# Substitutions in a minibinder designed against TMEM229B

The target was TMEM229B from Flustrina.

Target sequence: MTAAGLSVWWRLYVYALHGYFSEIAFTAAWEFVVTNKYTLMGTTSIWTIPIYGISGVVVEYIYTYTKYQLRLPLPLRCVIYVLWTYLWEFSTGYLLRCFGACPWNYEDYDWDFWGLICLEYAPLWYIGSILYDQILIPTTLRLRVDSPFADENHKRK

Starting binder sequence: PRYDSTDATRRRDRAAVRAFREFNEIFVRSLYRAARDDDDDDEDELARNFSIYLRLQISILEYFVN

The two are predicted to dock like this:
Amino acid sequence: MTAAGLSVWWRLYVYALHGYFSEIAFTAAWEFVVTNKYTLMGTTSIWTIPIYGISGVVVEYIYTYTKYQLRLPLPLRCVIYVLWTYLWEFSTGYLLRCFGACPWNYEDYDWDFWGLICLEYAPLWYIGSILYDQILIPTTLRLRVDSPFADENHKRK
Amino acid sequence: PRYDSTDATRRRDRAAVRAFREFNEIFVRSLYRAARDDDDDDEDELARNFSIYLRLQISILEYFVN
Repeated sequence: MTAAGLSVWWRLYVYALHGYFSEIAFTAAWEFVVTNKYTLMGTTSIWTIPIYGISGVVVEYIYTYTKYQLRLPLPLRCVIYVLWTYLWEFSTGYLLRCFGACPWNYEDYDWDFWGLICLEYAPLWYIGSILYDQILIPTTLRLRVDSPFADENHKRK
Repeated sequence: PRYDSTDATRRRDRAAVRAFREFNEIFVRSLYRAARDDDDDDEDELARNFSIYLRLQISILEYFVN
């Protein structure tokens, strides 16, 4: 027992980091497309850190349940993740908007709902869901770290 | 999503990336120590590959926020 699986806090960290990275990378790519500049400057809100972290933990739970208990095929699992993502994005956006703090607005899109979500992003959310289901979540669940242990036999080999 | 790009926003993003770098080094060291003590070569390779990936991810983030 030299290693243990990640605590929920480390898993939340992993998901928050990847969410934050995705937003920064997306905005950098968007800035390039709009301005045709190679500066590749990305930006996002610090609110994305808890939003993506919490969502990642929830999607991990959904992954475990839909894959191992319900035994759903990949396409159905990812549709469920996308539905969750829209529910979560709308909920967190509405809450932030109530405080005047919501950093995103989709009102310029054709298929938005109150500017908080938009259907134009559904393919992106679906692709992201595939990456979470096939790479990020399985890897996160396999990782081992050196955590506080009461057992002096944690060093093996 | 399209976010407002002000000097204050950029400062916050750079500060967040610095914090991620620090937490990431703690995480990577813990992964590395666990891999060194583990007798499973597949798990050792996973930990090393993911550590490299995370460090690359932080470097890319630093480039994007300047």

Every structure and binding outcome described here was computed rather than measured.

## D13N

D13N was predicted to raise affinity. In the binder's first helix, D13 had hydrogen-bonded to target Y20, T43 and the backbone of T44. Asparagine lost the T43 bond but kept the others, while binder R12 and I58 gained contacts with target I46 and L17. A neutral amide may suit this uncharged pocket because it costs less to bury than a carboxylate. D13N was carried forward.

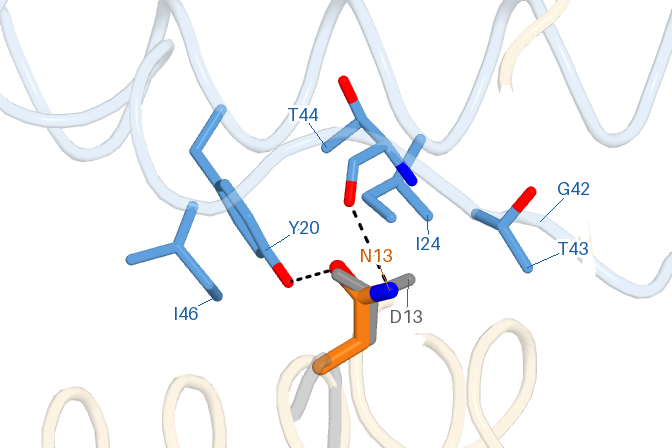
D13N near target Y20, T43 and T44, with the old side chain in gray, the new one in orange and target residues in blue. In every panel, a dashed line is a polar contact in that particular model; the text goes by what most predictions agree on, which may be fewer bonds.

## N24L

The N24L design was predicted to bind far more loosely than the best design so far. N24, in the first helix, had hydrogen-bonded to target Y13 through both its side chain and its backbone. With leucine, the binder could not be placed reliably. Leucine's side chain cannot hydrogen-bond, which suggested that this position needs a polar group. N24 was retained.

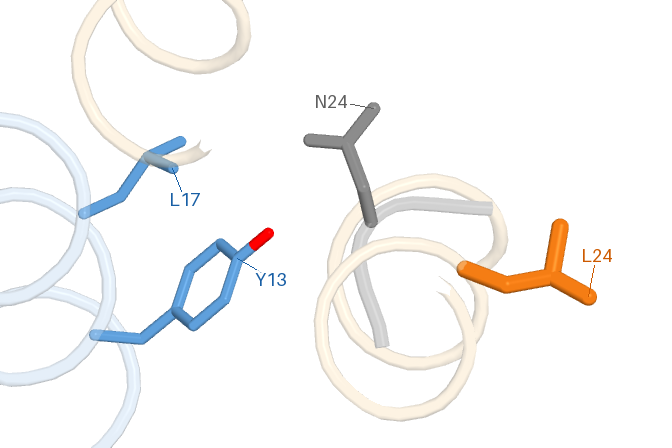
N24L laid onto the earlier design's pose, beside target Y13 and L17.

## L46E

After L46E, predicted affinity was lower. L46, in the second helix, had rested against target R142 and L143. Glutamate formed a salt bridge with R142, but the L143 contact and binder E43's own bridge to R142 disappeared. The design apparently gave up nonpolar packing merely to exchange one salt bridge for another, and it was dropped.

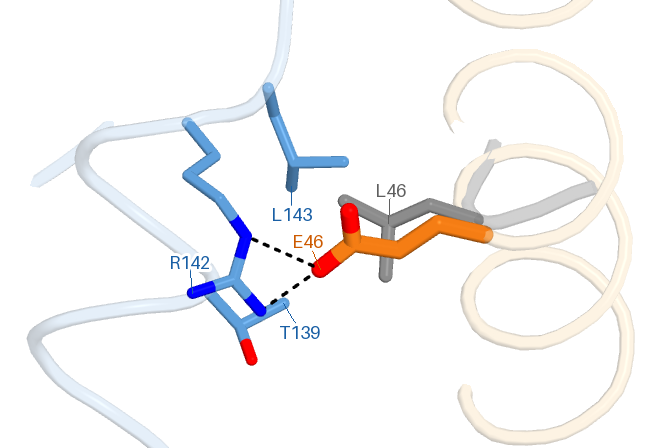
L46E with target T139, R142 and L143.

## Y3R

Y3R was predicted to hurt binding severely. In the best design so far, Y3 of the binder's N-terminal loop hydrogen-bonded to target E23 and lay against T27, T44, P103 and W104. The arginine design had no dependable binding position. Although arginine could in principle pair with E23, it probably could not replace the ring's fit in this pocket. Y3 stayed.

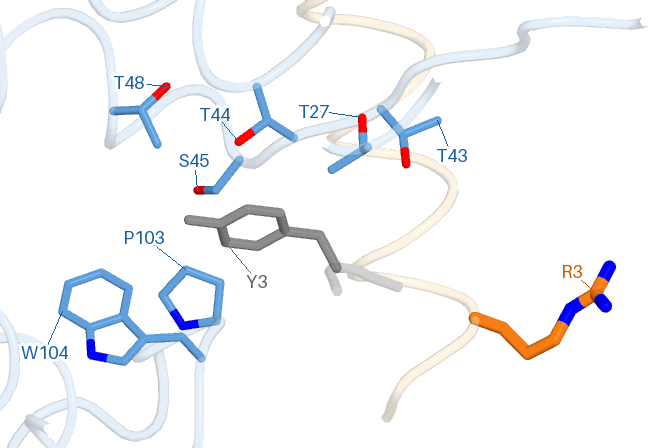
Y3R laid onto the earlier design's pose, among target T27, T44, P103 and W104.

## R12Q + F64L

With R12Q + F64L, the modelled grip on the target was tighter than before. In the first helix, Q12 only grazed target I46, which arginine had contacted more fully. Near the end of the second helix, L64 lost phenylalanine's contact with target A28 but kept I24, A25, L40 and the backbone hydrogen bond to G42. A smaller nonpolar residue thus seemed sufficient there, although the contacts did not explain the gain. Both substitutions were carried forward, and neither could be credited alone.

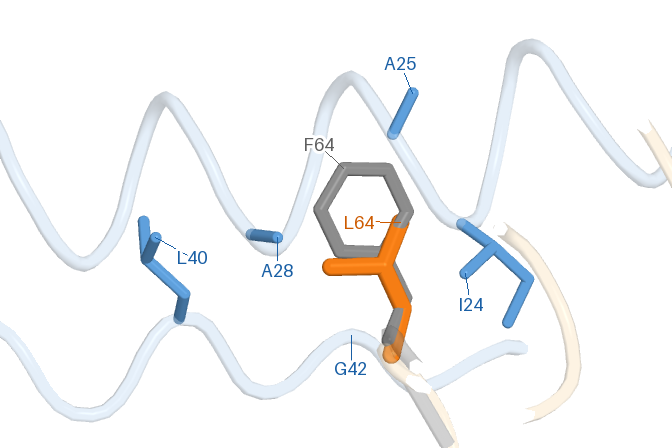
F64L with target I24, A25, A28, L40 and G42.

## R2H + Q12E + F27Q

R2H + Q12E + F27Q lowered predicted affinity. Binder position 2 lost a marginal contact with target W30, and position 12 still only brushed I46. The largest change was in the first helix, where F27 had spanned target L6, W10, Y13, V14 and V145, whereas glutamine reached only W10. Placing a polar side chain in this hydrophobic patch was the likeliest cause, though it was not tested alone. The set was discarded.

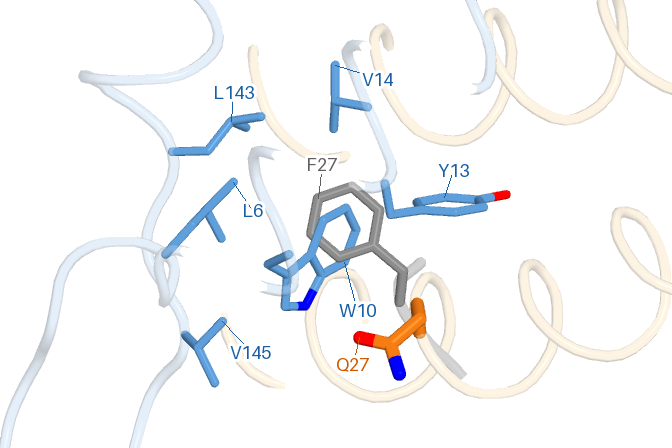
F27Q with target L6, W10, Y13, V14, L143 and V145.

## F20M + R33H + Q57F

The F20M + R33H + Q57F design was expected to bind more loosely than the best design so far. In the first helix, M20 kept phenylalanine's contacts with target L17, Y20 and I49 but no longer packed against Y13 or A16. H33 still touched target D146 but lacked arginine's salt bridge. In the second helix, F57 met the same target residues as glutamine, H18 and F21. Either the reduced packing or the lost charge pair could have accounted for the decline, and none of the three was kept.

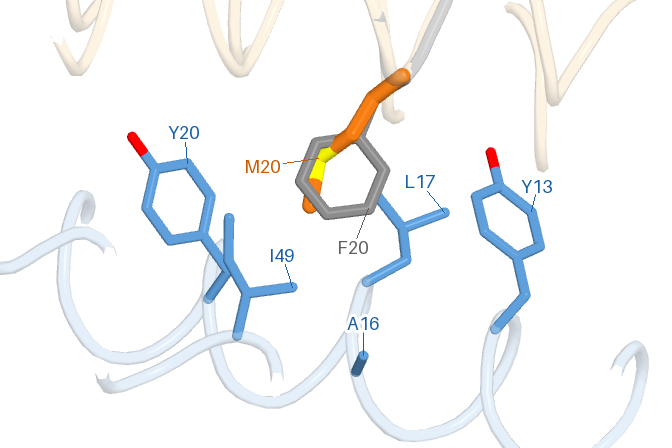
F20M with target Y13, A16, L17, Y20 and I49.

## E43A

After E43A, computed affinity was about the same. E43, in the binder's second helix, had formed a salt bridge with target R142, while alanine made no lasting contact. The bridge apparently contributed little, as is common for charge pairs that compete with water. With no gain, E43 was retained.

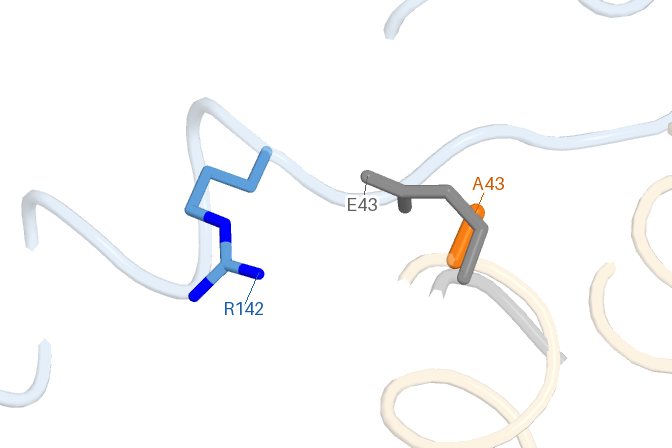
E43A beside target R142.

## I26L + I58K

I26L + I58K was predicted to hurt binding. Isoleucine 26, in the first helix, had sat against target W10, which leucine scarcely reached. In the second helix, lysine lost the contact that I58 had made with target L17. Binder F20 and F27 also lost contacts with target A16 and Y13, respectively. Poorer coverage of this hydrophobic face was a plausible cause, but the two effects could not be separated. Both isoleucines stayed.

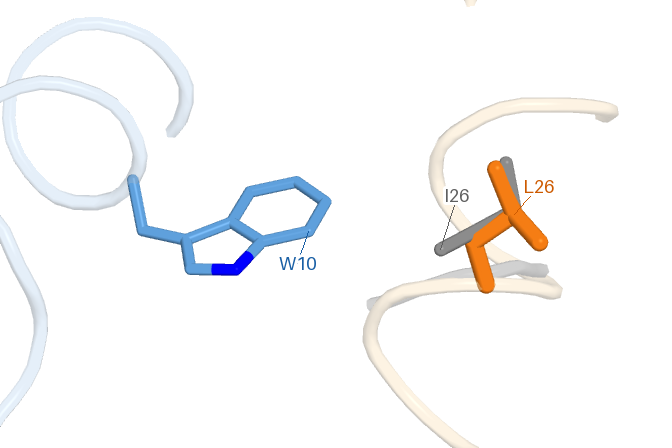
I26L beside target W10.

## Q12R + F23Y + L31A

The predicted grip of Q12R + F23Y + L31A was far looser than before. All three lay in the first helix. R12 regained its contact with target I46, and Y23 touched W10 as well as Y13. However, L31 had covered target L143 and V145, whereas alanine only skimmed R144 and V145. Neighbouring binder F27 also lost V145. Shortening L31 may have undermined this nonpolar cluster, although the other substitutions could have contributed. The design was set aside.

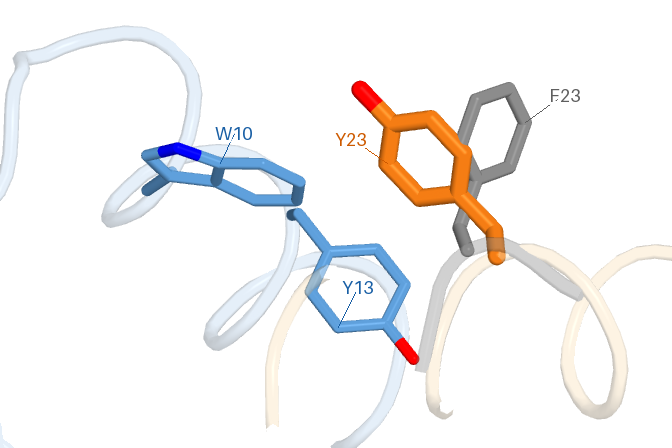
F23Y with target W10 and Y13.

## F20W + F23E + A34H

F20W + F23E + A34H sharply lowered predicted affinity. In the first helix, F20 had nestled among target Y13, A16, L17, Y20 and I49, F23 had touched Y13, and A34 had touched V145. The new design yielded no trustworthy complex, so its contacts could not be read. Added bulk at positions 20 and 34, or a charge beside the target's aromatic ring, might each have been disruptive. None was adopted.

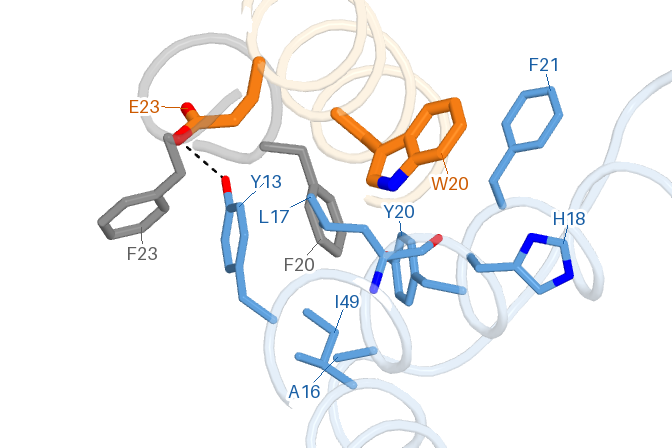
F20W and F23E with target Y13, A16, L17, Y20 and I49.

## R2P + S5D + F23I

The R2P + S5D + F23I design was predicted to bind more tightly than the best design so far. In the N-terminal loop, P2 lay against target N105 and Y106, where arginine had only grazed W30, and D5 made fuller contact with T43 than serine had. Binder P1 also gained target E23 and Y106. In the first helix, I23 reached target W10 in addition to Y13.

Proline may have stiffened the loop in a useful shape, while isoleucine offered a nonpolar surface to both aromatic rings. Their separate contributions were unknown, and all three substitutions were carried forward.

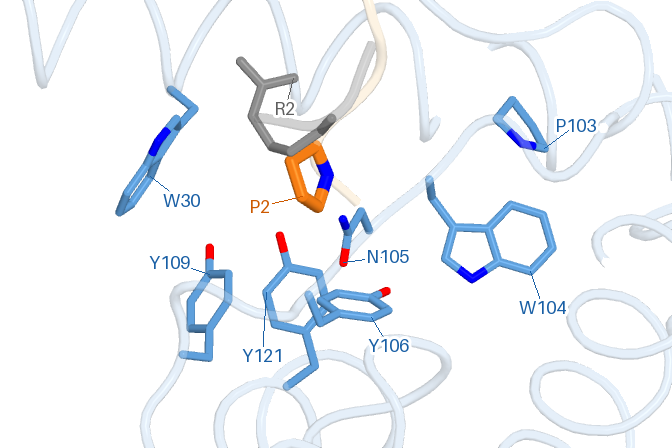
R2P with target W30, P103, W104, N105 and Y106.

## T9V + F27L

After T9V + F27L, predicted affinity was lower. Position 9 in the first helix made only slight contact with target T44 as either residue. L27 kept target W10 and Y13 but lost phenylalanine's contacts with L6, V14 and V145. Like glutamine, leucine seemed unable to span this patch, suggesting that size and shape mattered as well as hydrophobicity. The pair was dropped.

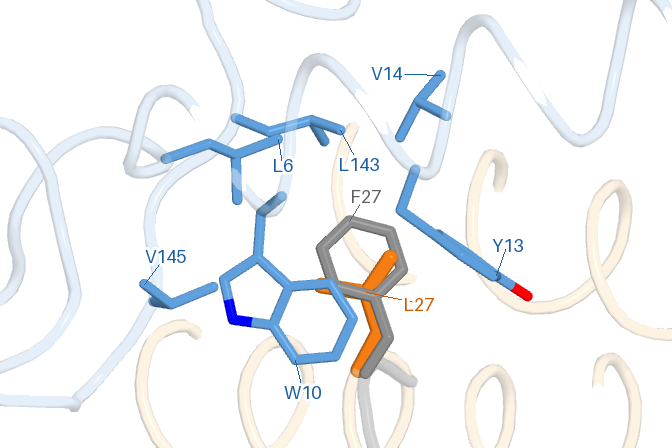
F27L with target L6, W10, Y13, V14, L143 and V145.

## E43Q

E43Q neither helped nor hurt predicted binding appreciably. In place of the salt bridge to target R142, glutamine hydrogen-bonded to that residue's backbone and touched R144. Together with E43A, this suggested that binder position 43 did not need a charge. E43 remained in place.

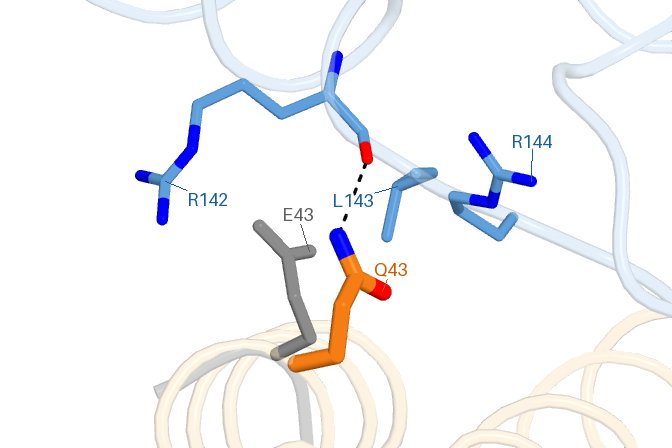
E43Q with target R142, L143 and R144.

## N24D + F27L + E43Q

With N24D + F27L + E43Q, the computed grip was looser than before. D24 preserved asparagine's hydrogen bonds to target Y13, and Q43 again met the R142 backbone and R144. L27 once more failed to reach target L6, V14 and V145. Because E43Q alone had made little difference, F27L was the leading suspect, although a cost from the new charge at position 24 could not be excluded. The design was not kept.

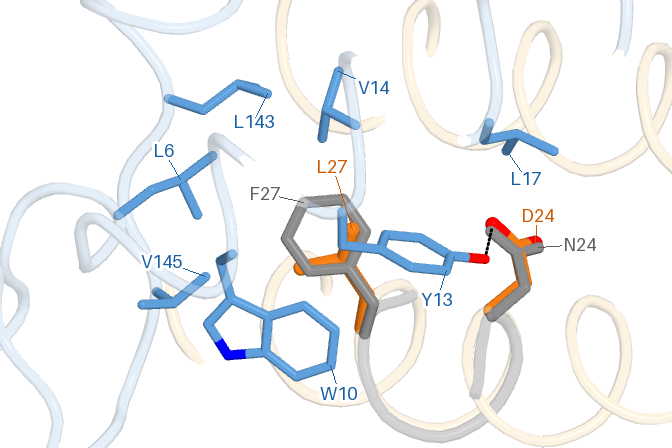
F27L and N24D with target L6, W10, Y13, V14, L17 and V145.

## D44L

D44L left predicted affinity essentially unchanged. Neither aspartate nor leucine at this position in the second helix made a persistent contact with the target, so the added hydrophobic surface presumably had no partner. D44 was retained.

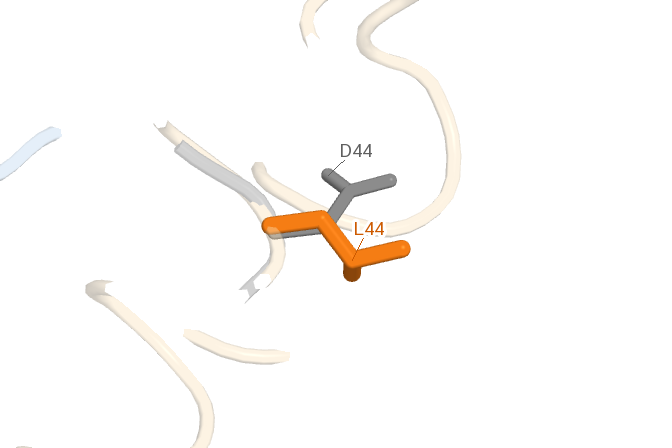
D44L, with no target residue close enough to be drawn.

## L56F

The L56F design was expected to bind on a par with the best design so far. This second-helix position did not engage the target as either leucine or phenylalanine, which probably explained why the larger ring added nothing. L56 stayed.

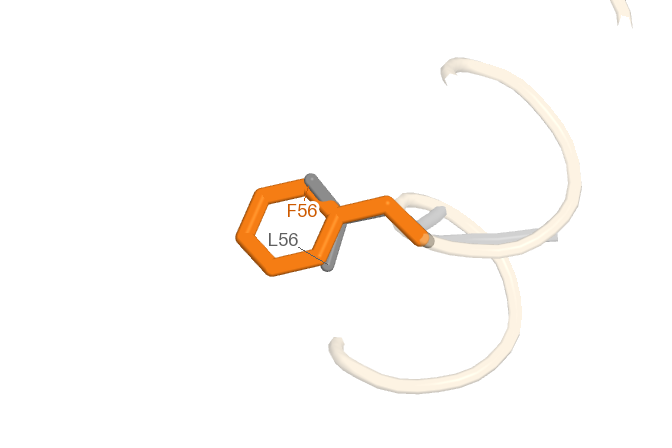
L56F, with no target residue near enough to be shown.

## T9V + E43Q

After T9V + E43Q, modelled affinity was about the same. V9, like threonine, only brushed target T44, and Q43 traded the R142 salt bridge for a backbone hydrogen bond. The apparent tolerance of T9V strengthened the inference that F27L had caused the decline in T9V + F27L. Neither substitution was carried forward.

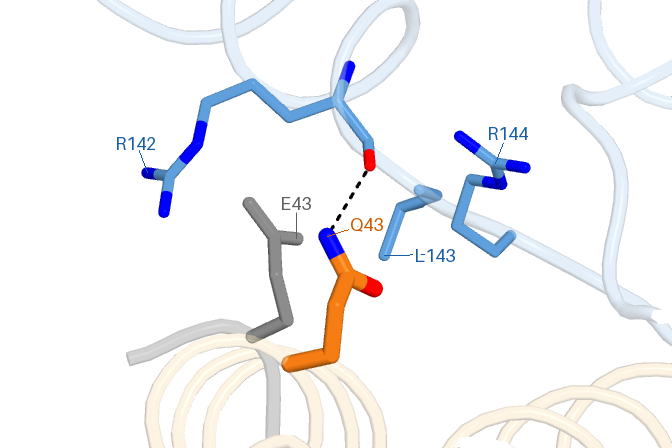
E43Q beside target R142, L143 and R144.

## The best design

The best design overall carried R2P + S5D + R12Q + D13N + F23I + F64L. It had a confidently modelled interface and was predicted to bind far better than the starting binder.

Final binder sequence: PPYDDTDATRRQNRAAVRAFREINEIFVRSLYRAARDDDDDDEDELARNFSIYLRLQISILEYLVN

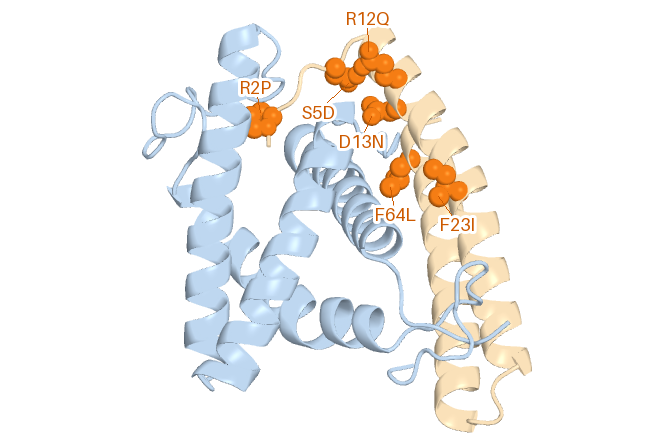
The whole final complex, with the target in pale blue, the binder in pale orange and side chains that differ from the start as orange spheres.

## What the target wants from a binder

The predictions favored broad nonpolar coverage of the target's helices. Phenylalanine appeared best suited to binder position 27, across target L6, W10, Y13, V14 and V145, and to position 20, among Y13, L17, Y20 and I49. Binder I23 and I26 covered target W10, I58 met L17, and L31 and L46 covered L143. Of these, only L46 was tested alone. Binder Y53, I60, L61 and V65 lined target H18, F21 and I24 but were never varied.

The models also favored specific polar partners: binder Y3 in the pocket by target E23 and W104, a neutral N13 by Y20 and T44, and a hydrogen-bonding N24 by Y13. Binder R33 paired with target D146, and P2, D5, Q12 and L64 were compatible with improved predicted binding, though none was isolated.

The predictions argued against replacing the Y3 ring with arginine, making position 24 nonpolar or trading L46 for a charge. Less directly, they disfavored shrinking F27 or L31. The substitutions tried at binder positions 9, 43, 44 and 56 offered no predicted gain.